The starting design is an antibody Fv that sits across two helices and a neighbouring loop of a DHHA1 domain-containing protein from Mesangiospermae.

Target: MQKAVKVATEMADTAIADGKAFCISPIDVGLDPAAAREAVVKVMEKKGLPIMVFSKDAVTNKAVVYAGVPVNGDTSKGLEVSEWLTAALGPIKGRCGKGKGGLAQGQGTHATHMKEAMDIATEFASMKLR

Starting Fv: VH: EVQLQQSGTVLARPGASVKMSCEASGYSRRYVTFHWVKQRPGQGLEWIGAINPRTLDTSYIQKFKGKAKLTAVTSTTSVYMELSSLTNEDSAVYYCTLFSLLLQNTYWGQGTLVTVSA VL: EIVLTQSPVTLSVTPGDSVSLSCRASRDVAIQLHWFQQTSHESPRLLIKYVNKRQSGIPSRFSGSGSGTDFTLSINSVETEDFGMYFCQQLTFYSSTFGGGTKLEIK

Predicted structure:
């Protein structure tokens, strides 16, 4: 099992244990969006909750962010993946691509602010899913 | 309710500087930026720049680098714009706006009229 | 860097007509596109945020659509208070740009 998928799965288990309806996880896949996507998809398959993963490259000061929201009429109302990612990308001057099938990705150029981006992702999802 | 109150009308001479203020009320300072917009009489809207009042990070459009300087006081919700080396092309209404990432909303001040004449 | 092109520049209509205003971005702006109305010398009023989300207090005759680079503001059955200027805006946390505006005027 890939290390990034294992880390994200453990973070999702922690979020569930804490009574959260979503997961925010740093992972260590550099700027590889395919590896970030795999972590998101695997956690959604196993745990069935919204997840956003963050991976940075300190040398280039860049970050990749990948988000997923399970596509479902009743359980995902109020949290739209593109809006969620757009908010989180703000502090890292990121750009959000179009969401598709409940998945969206982005990349930012101020990765030193990734902790603030993760805080926004948490607060945004909490506000939308309450 | 979020409200932005901007400082009053300025009459200035060419070559002078002006500093105007924008104070926000009714909202938390977290995850917001203040943006400044210029509108000359009968003209469209022109973005000048933005400031994060917590981090003091700024961004400017190239045209206004060296012309406008954005500052803030981190203990309050007040931000400032200073315009330097004024010319009659600087005569305009200057709007302060607040963008909130969490509320996904933007709020506009009433504008500050700056008139530059000899 | 990002240029927003609004068309038409002027639109002359009779109250009761339905209209569409266009905003085209020079590159993909995802959902970061908003619409404003300015009917007086006062501050612009936010109509539609994030392409298609109507701001609180805005009548349902206003709607927005589009994505990426092509966006539309629609006004069904224009009322007399709707005449004025309409601007699109691309807005991010640290950056913004505005379209040149469309003037909606009485025929």

Numbering runs sequentially along each chain. Heavy-chain Tyr31, Leu101 and Leu102 gather around target Ile120, flanked by salt bridges from heavy-chain Arg30 and Arg54 to target Glu123 and Glu116. The light chain meets the target's Glu83 helix and the loop that follows. All structures and effects here are predicted by a model, and none has been checked by experiment.

Heavy-chain Asp57Tyr + Leu102Tyr gives a large predicted loss. Leu102 originally nestles against target Ile120, Glu123 and Phe124, while Asp57 only grazes target His113. The mutant cannot be placed reliably, so its contacts are unknown.

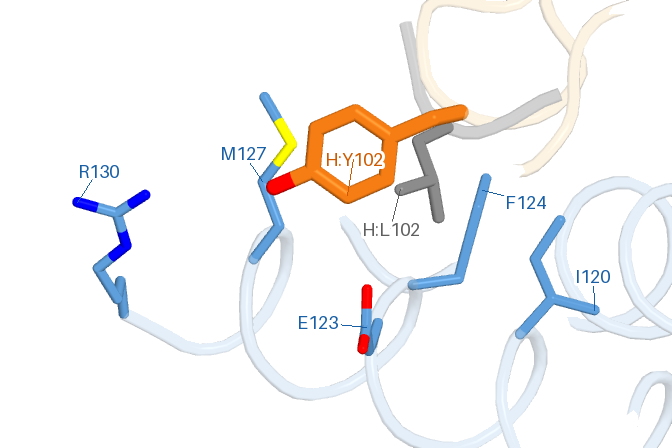
Heavy-chain Leu102Tyr (old side chain gray, new orange) beside target Ile120, Glu123 and Phe124 (blue). The close-ups each come from a single predicted structure, whose polar contacts are dashed; the description keeps to bonds found in a majority of the models.

Heavy-chain Tyr31Gln with light-chain Arg27Lys + Tyr94Arg ranks far worse, with no dependable pose. The rings that lay against target Ile120 and Lys93 are both gone, and flexible polar side chains may be poor replacements.

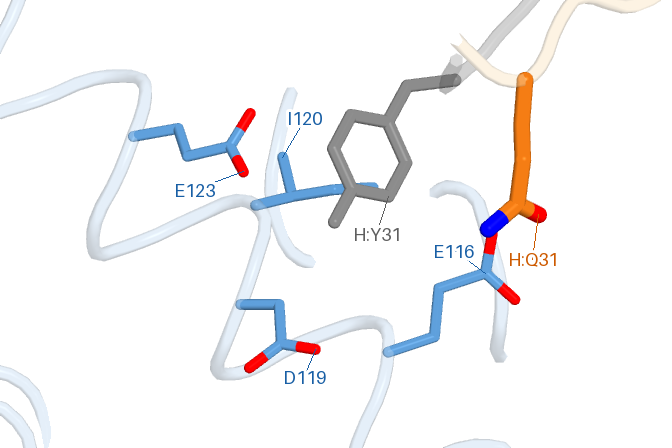
Heavy-chain Tyr31Gln, overlaid on the parent pose, near target Glu116, Ile120 and Glu123.

With heavy-chain Arg30Asp + Leu101Phe and light-chain Phe93Tyr, computed binding goes down sharply. The new geometry is uncertain, but aspartate puts a negative charge where arginine paired with target Glu123, so repulsion may contribute.

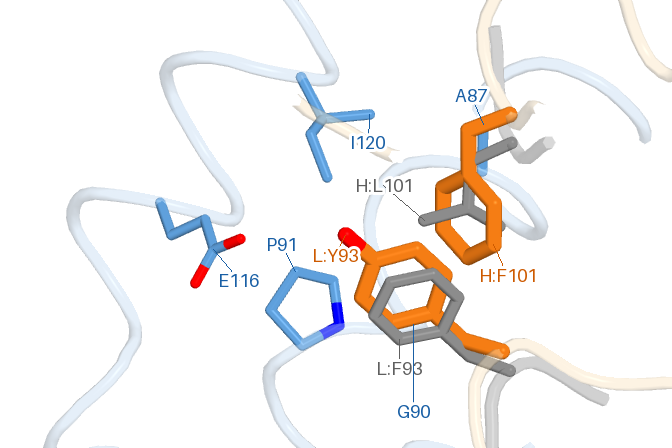
Heavy-chain Leu101Phe and light-chain Phe93Tyr near target Gly90, Pro91 and Ile120.

Heavy-chain Tyr31Arg + Leu101Ile ranks worse. Arg31 trades aromatic packing for salt bridges to target Asp119 and Glu123, while Ile101 still meets target Ile120. The pose shifts, and heavy-chain Gln104 leaves target Phe124. Extra salt bridges need not improve an interface.

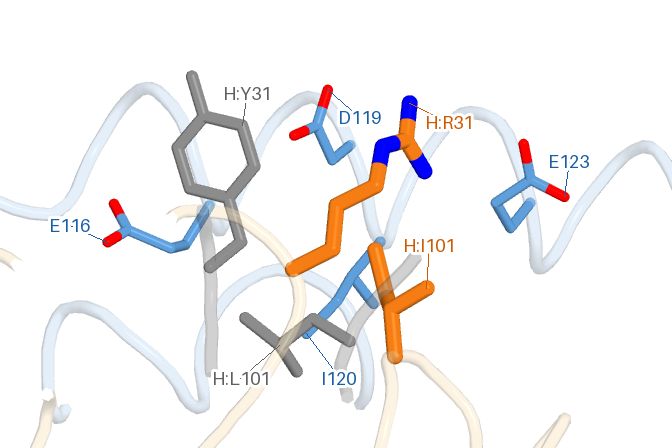
Heavy-chain Tyr31Arg + Leu101Ile near target Asp119, Ile120 and Glu123, with the parent overlaid on the new pose.

Heavy-chain Tyr31His + Leu102Tyr is much less likely to bind, by the model. Two side chains covering target Ile120 become more polar, which may suit that hydrophobic patch poorly, although no trustworthy pose shows this.

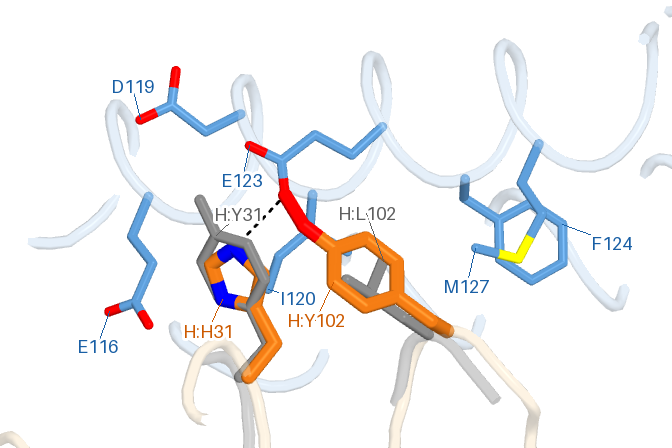
Heavy-chain Tyr31His + Leu102Tyr beside target Ile120, Glu123 and Phe124.

Heavy-chain Arg30Ala with light-chain Arg27Ala + Tyr94Gln brings a large predicted loss and no settled placement. Removing a positive charge near target Arg95 apparently cannot offset losing both the salt bridge to target Glu123 and the ring against target Lys93.

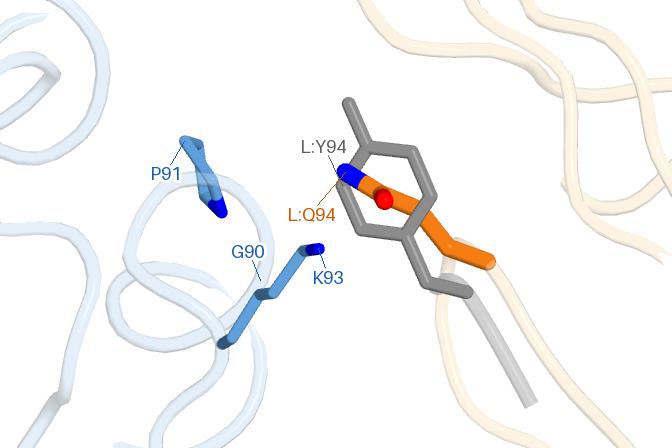
Light-chain Tyr94Gln near target Gly90, Pro91 and Lys93.

Heavy-chain Arg30Lys + Tyr31Val with light-chain Tyr94Lys ranks far worse, and its contacts are unresolved. Lys30 conserves charge, so suspicion falls more on the two missing rings and the new positive charge near target Lys93.

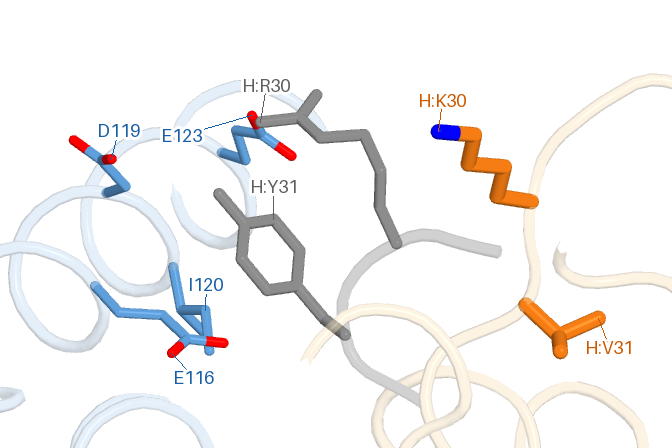
Heavy-chain Arg30Lys + Tyr31Val, overlaid on the parent pose, near target Ile120 and Glu123.

For heavy-chain Tyr31Gln + Leu102Ile with light-chain Tyr94Ser, computed binding falls steeply and no reliable pose emerges. The same two tyrosines are removed, again suggesting that their packing matters, though neither is changed alone.

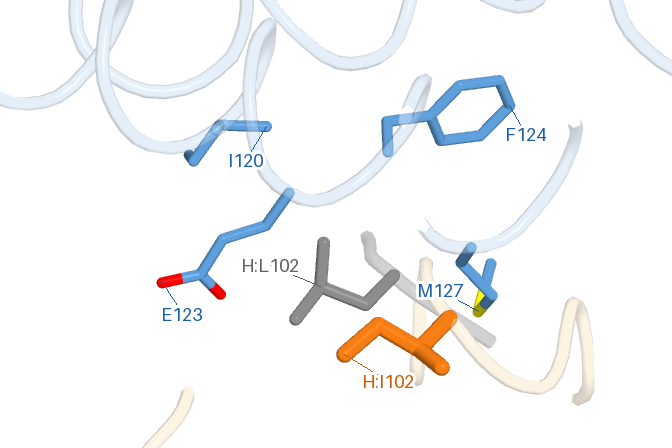
Heavy-chain Leu102Ile, overlaid on the parent pose, near target Ile120 and Phe124.

Heavy-chain Asn105Thr with light-chain Thr92Tyr gives a predicted gain and becomes the parent sequence. Tyr92 reaches target Arg95, whose flat guanidinium group suits an aromatic neighbour, and heavy-chain Gln104 gains a hydrogen bond to the target Glu83 backbone. Heavy-chain position 105 makes no lasting contact before or after, but could act indirectly.

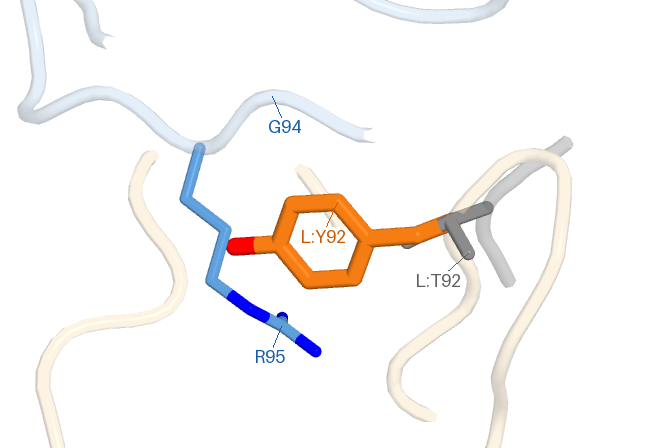
Light-chain Thr92Tyr beside target Gly94 and Arg95.

Light-chain Ile31Met + Ser95Val ranks far worse than this new parent sequence. Branched Ile31 rests on target Ser82, Glu83 and Thr86, whereas methionine only brushes Ser82, and Val95 loses a marginal contact with target Arg95. Poorer helix packing is a plausible cause.

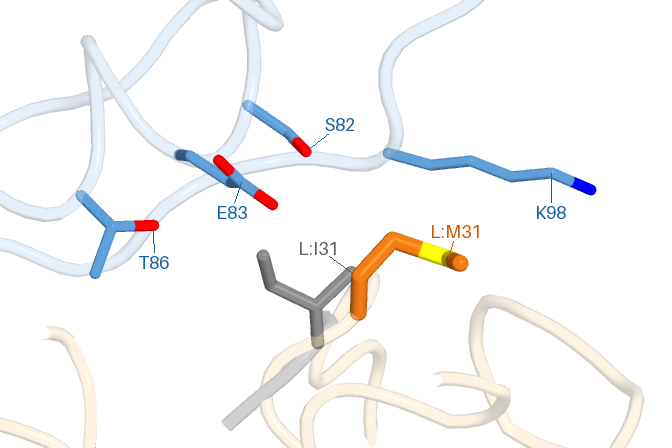
Light-chain Ile31Met near target Ser82, Glu83 and Thr86.

With heavy-chain Asn52Tyr + Gln104Leu and light-chain Gln32Ala, computed binding goes up, and all three substitutions are carried forward. Unlike asparagine, Tyr52 reaches target Glu116 and hydrogen-bonds to it. Leu104 exchanges its backbone hydrogen bond for packing against target Glu83 and stays on Phe124, while Ala32 gives up contact with target Thr86.

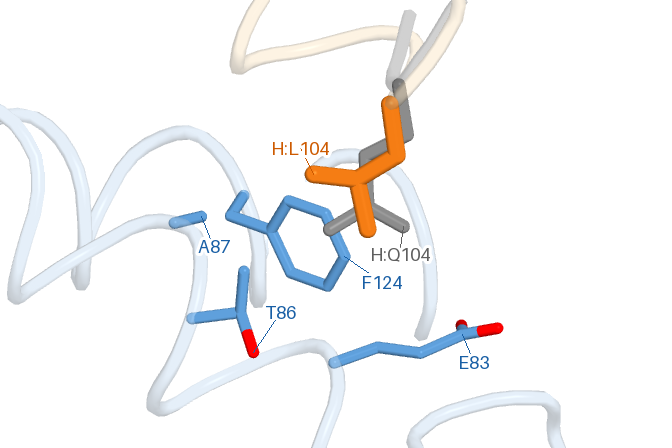
Heavy-chain Gln104Leu beside target Glu83 and Phe124.

Heavy-chain Phe99His with light-chain Tyr92Thr + Phe93Leu produces a large predicted loss. Thr92 scarcely reaches target Arg95, although Leu93 covers target Gly90 and Pro91. Heavy-chain position 99 has no stable target contact, so any effect there may come through loop shape.

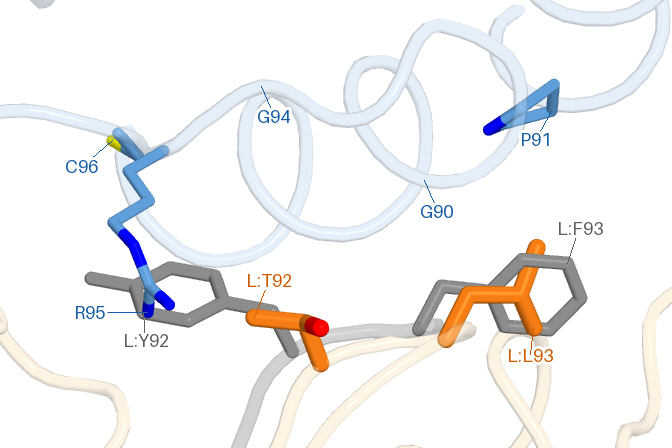
Light-chain Tyr92Thr + Phe93Leu near target Gly90, Pro91 and Arg95.

Heavy-chain Arg30Lys + Leu102Trp with light-chain Tyr50Ser ranks about level and is not kept. Lys30 preserves the salt bridge to target Glu123, and Trp102 meets target Glu123 and Met127, as leucine does in the parent sequence, so bulk seems tolerable here. Ser50 loses target Thr86, perhaps offset by a new bridge from heavy-chain Asp57 to target Lys93.

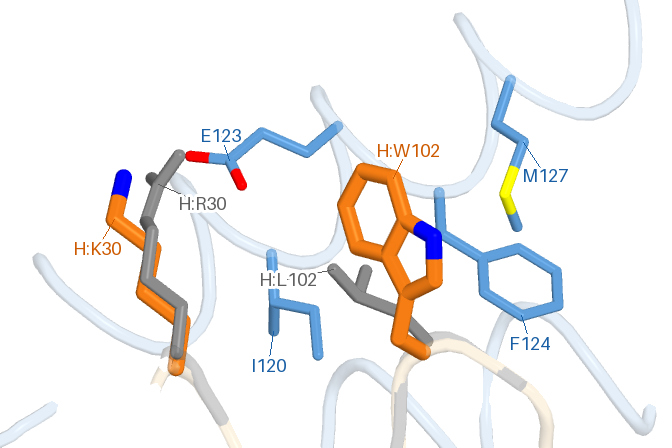
Heavy-chain Arg30Lys + Leu102Trp beside target Glu123 and Met127.

Heavy-chain Tyr52Asp with light-chain Arg54Leu + Phe93Glu is less likely to bind, by the model. Asp52 loses the hydrogen bond to target Glu116, and Glu93 leaves target Gly90, whose exposed backbone probably suits a ring better than a carboxylate. Light-chain position 54 stays off the interface.

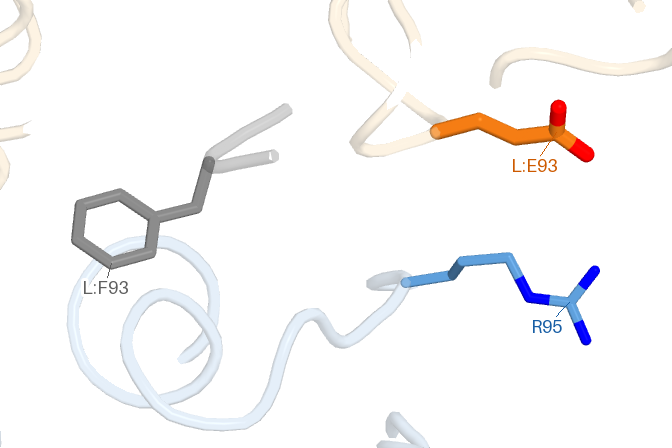
Light-chain Phe93Glu near target Arg95, with the parent overlaid on the new pose.

Heavy-chain Leu101Met with light-chain Arg27Ser + Tyr94Phe ranks worse. Met101 retains target Ile120, Phe94 retains target Lys93, and Ser27 removes a like charge near target Arg95. These contacts do not explain the loss.

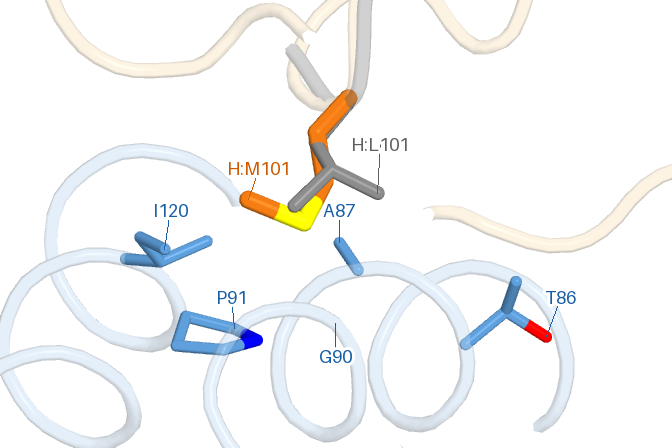
Heavy-chain Leu101Met among target Ala87, Pro91 and Ile120.

Heavy-chain Tyr52Asn + Leu104Gln with light-chain Tyr92Thr leaves computed binding essentially unchanged, and the parent sequence stays. Asn52 loses target Glu116, Gln104 regains its bond to the target Glu83 backbone, and Thr92 still meets target Arg95. Since these reversions together cost little, the earlier gains cannot simply be credited to their most visible contacts.

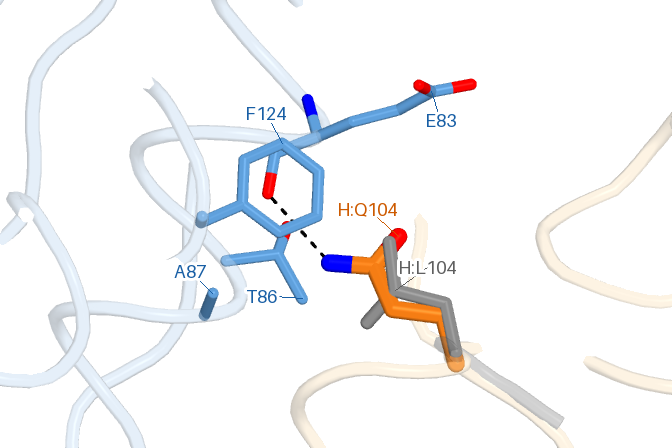
Heavy-chain Leu104Gln beside target Glu83 and Phe124.

Heavy-chain Arg30Lys + Leu56Gly + Ser100Asn yields a predicted gain and is kept. Lys30 maintains the bridge to target Glu123, while positions 56 and 100 make no persistent contact in either form. Heavy-chain Leu103 now reaches target Met127, possibly through a small loop adjustment.

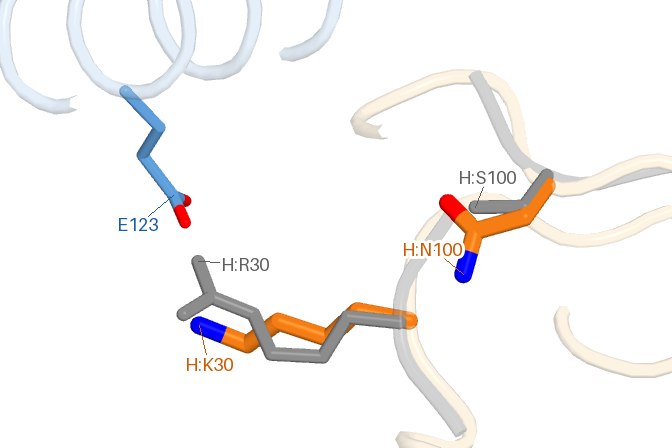
Heavy-chain Arg30Lys + Ser100Asn with target Glu123.

This mutant is the best overall, ranking far better than the start, with a confidently predicted interface. It carries heavy-chain Arg30Lys + Asn52Tyr + Leu56Gly + Ser100Asn + Gln104Leu + Asn105Thr and light-chain Gln32Ala + Thr92Tyr.

Final Fv: VH: EVQLQQSGTVLARPGASVKMSCEASGYSRKYVTFHWVKQRPGQGLEWIGAIYPRTGDTSYIQKFKGKAKLTAVTSTTSVYMELSSLTNEDSAVYYCTLFNLLLLTTYWGQGTLVTVSA VL: EIVLTQSPVTLSVTPGDSVSLSCRASRDVAIALHWFQQTSHESPRLLIKYVNKRQSGIPSRFSGSGSGTDFTLSINSVETEDFGMYFCQQLYFYSSTFGGGTKLEIK

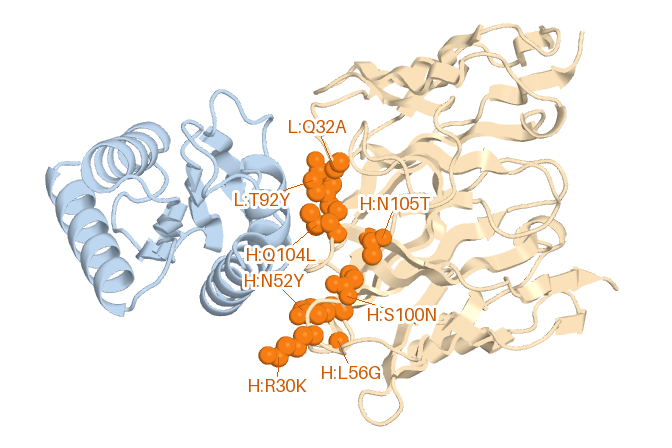
The final complex, with the target pale blue, the binder pale orange and substituted side chains as orange spheres.

The predictions favor a hydrophobic centre edged with complementary charge. Heavy-chain leucines 101 to 104 cover target Ala87, Ile120, Phe124 and Met127. Around them, positive side chains at heavy-chain 30 and 54 and light-chain 53 pair with target Glu123, Glu116 and Glu83, respectively, and either lysine or arginine serves at heavy-chain 30. The predictions also favor keeping the rings of heavy-chain Tyr31 and light-chain Phe93 and Tyr94, along with branched light-chain Ile31. Heavy-chain Tyr52 and Leu104 and light-chain Tyr92 fit but appear replaceable as a group.

The changes to avoid, all inferred from combined substitutions, are removing the favored rings or light-chain Ile31, placing tyrosine at heavy-chain 102, and introducing acidic residues at heavy-chain 30 or 52 or light-chain 93.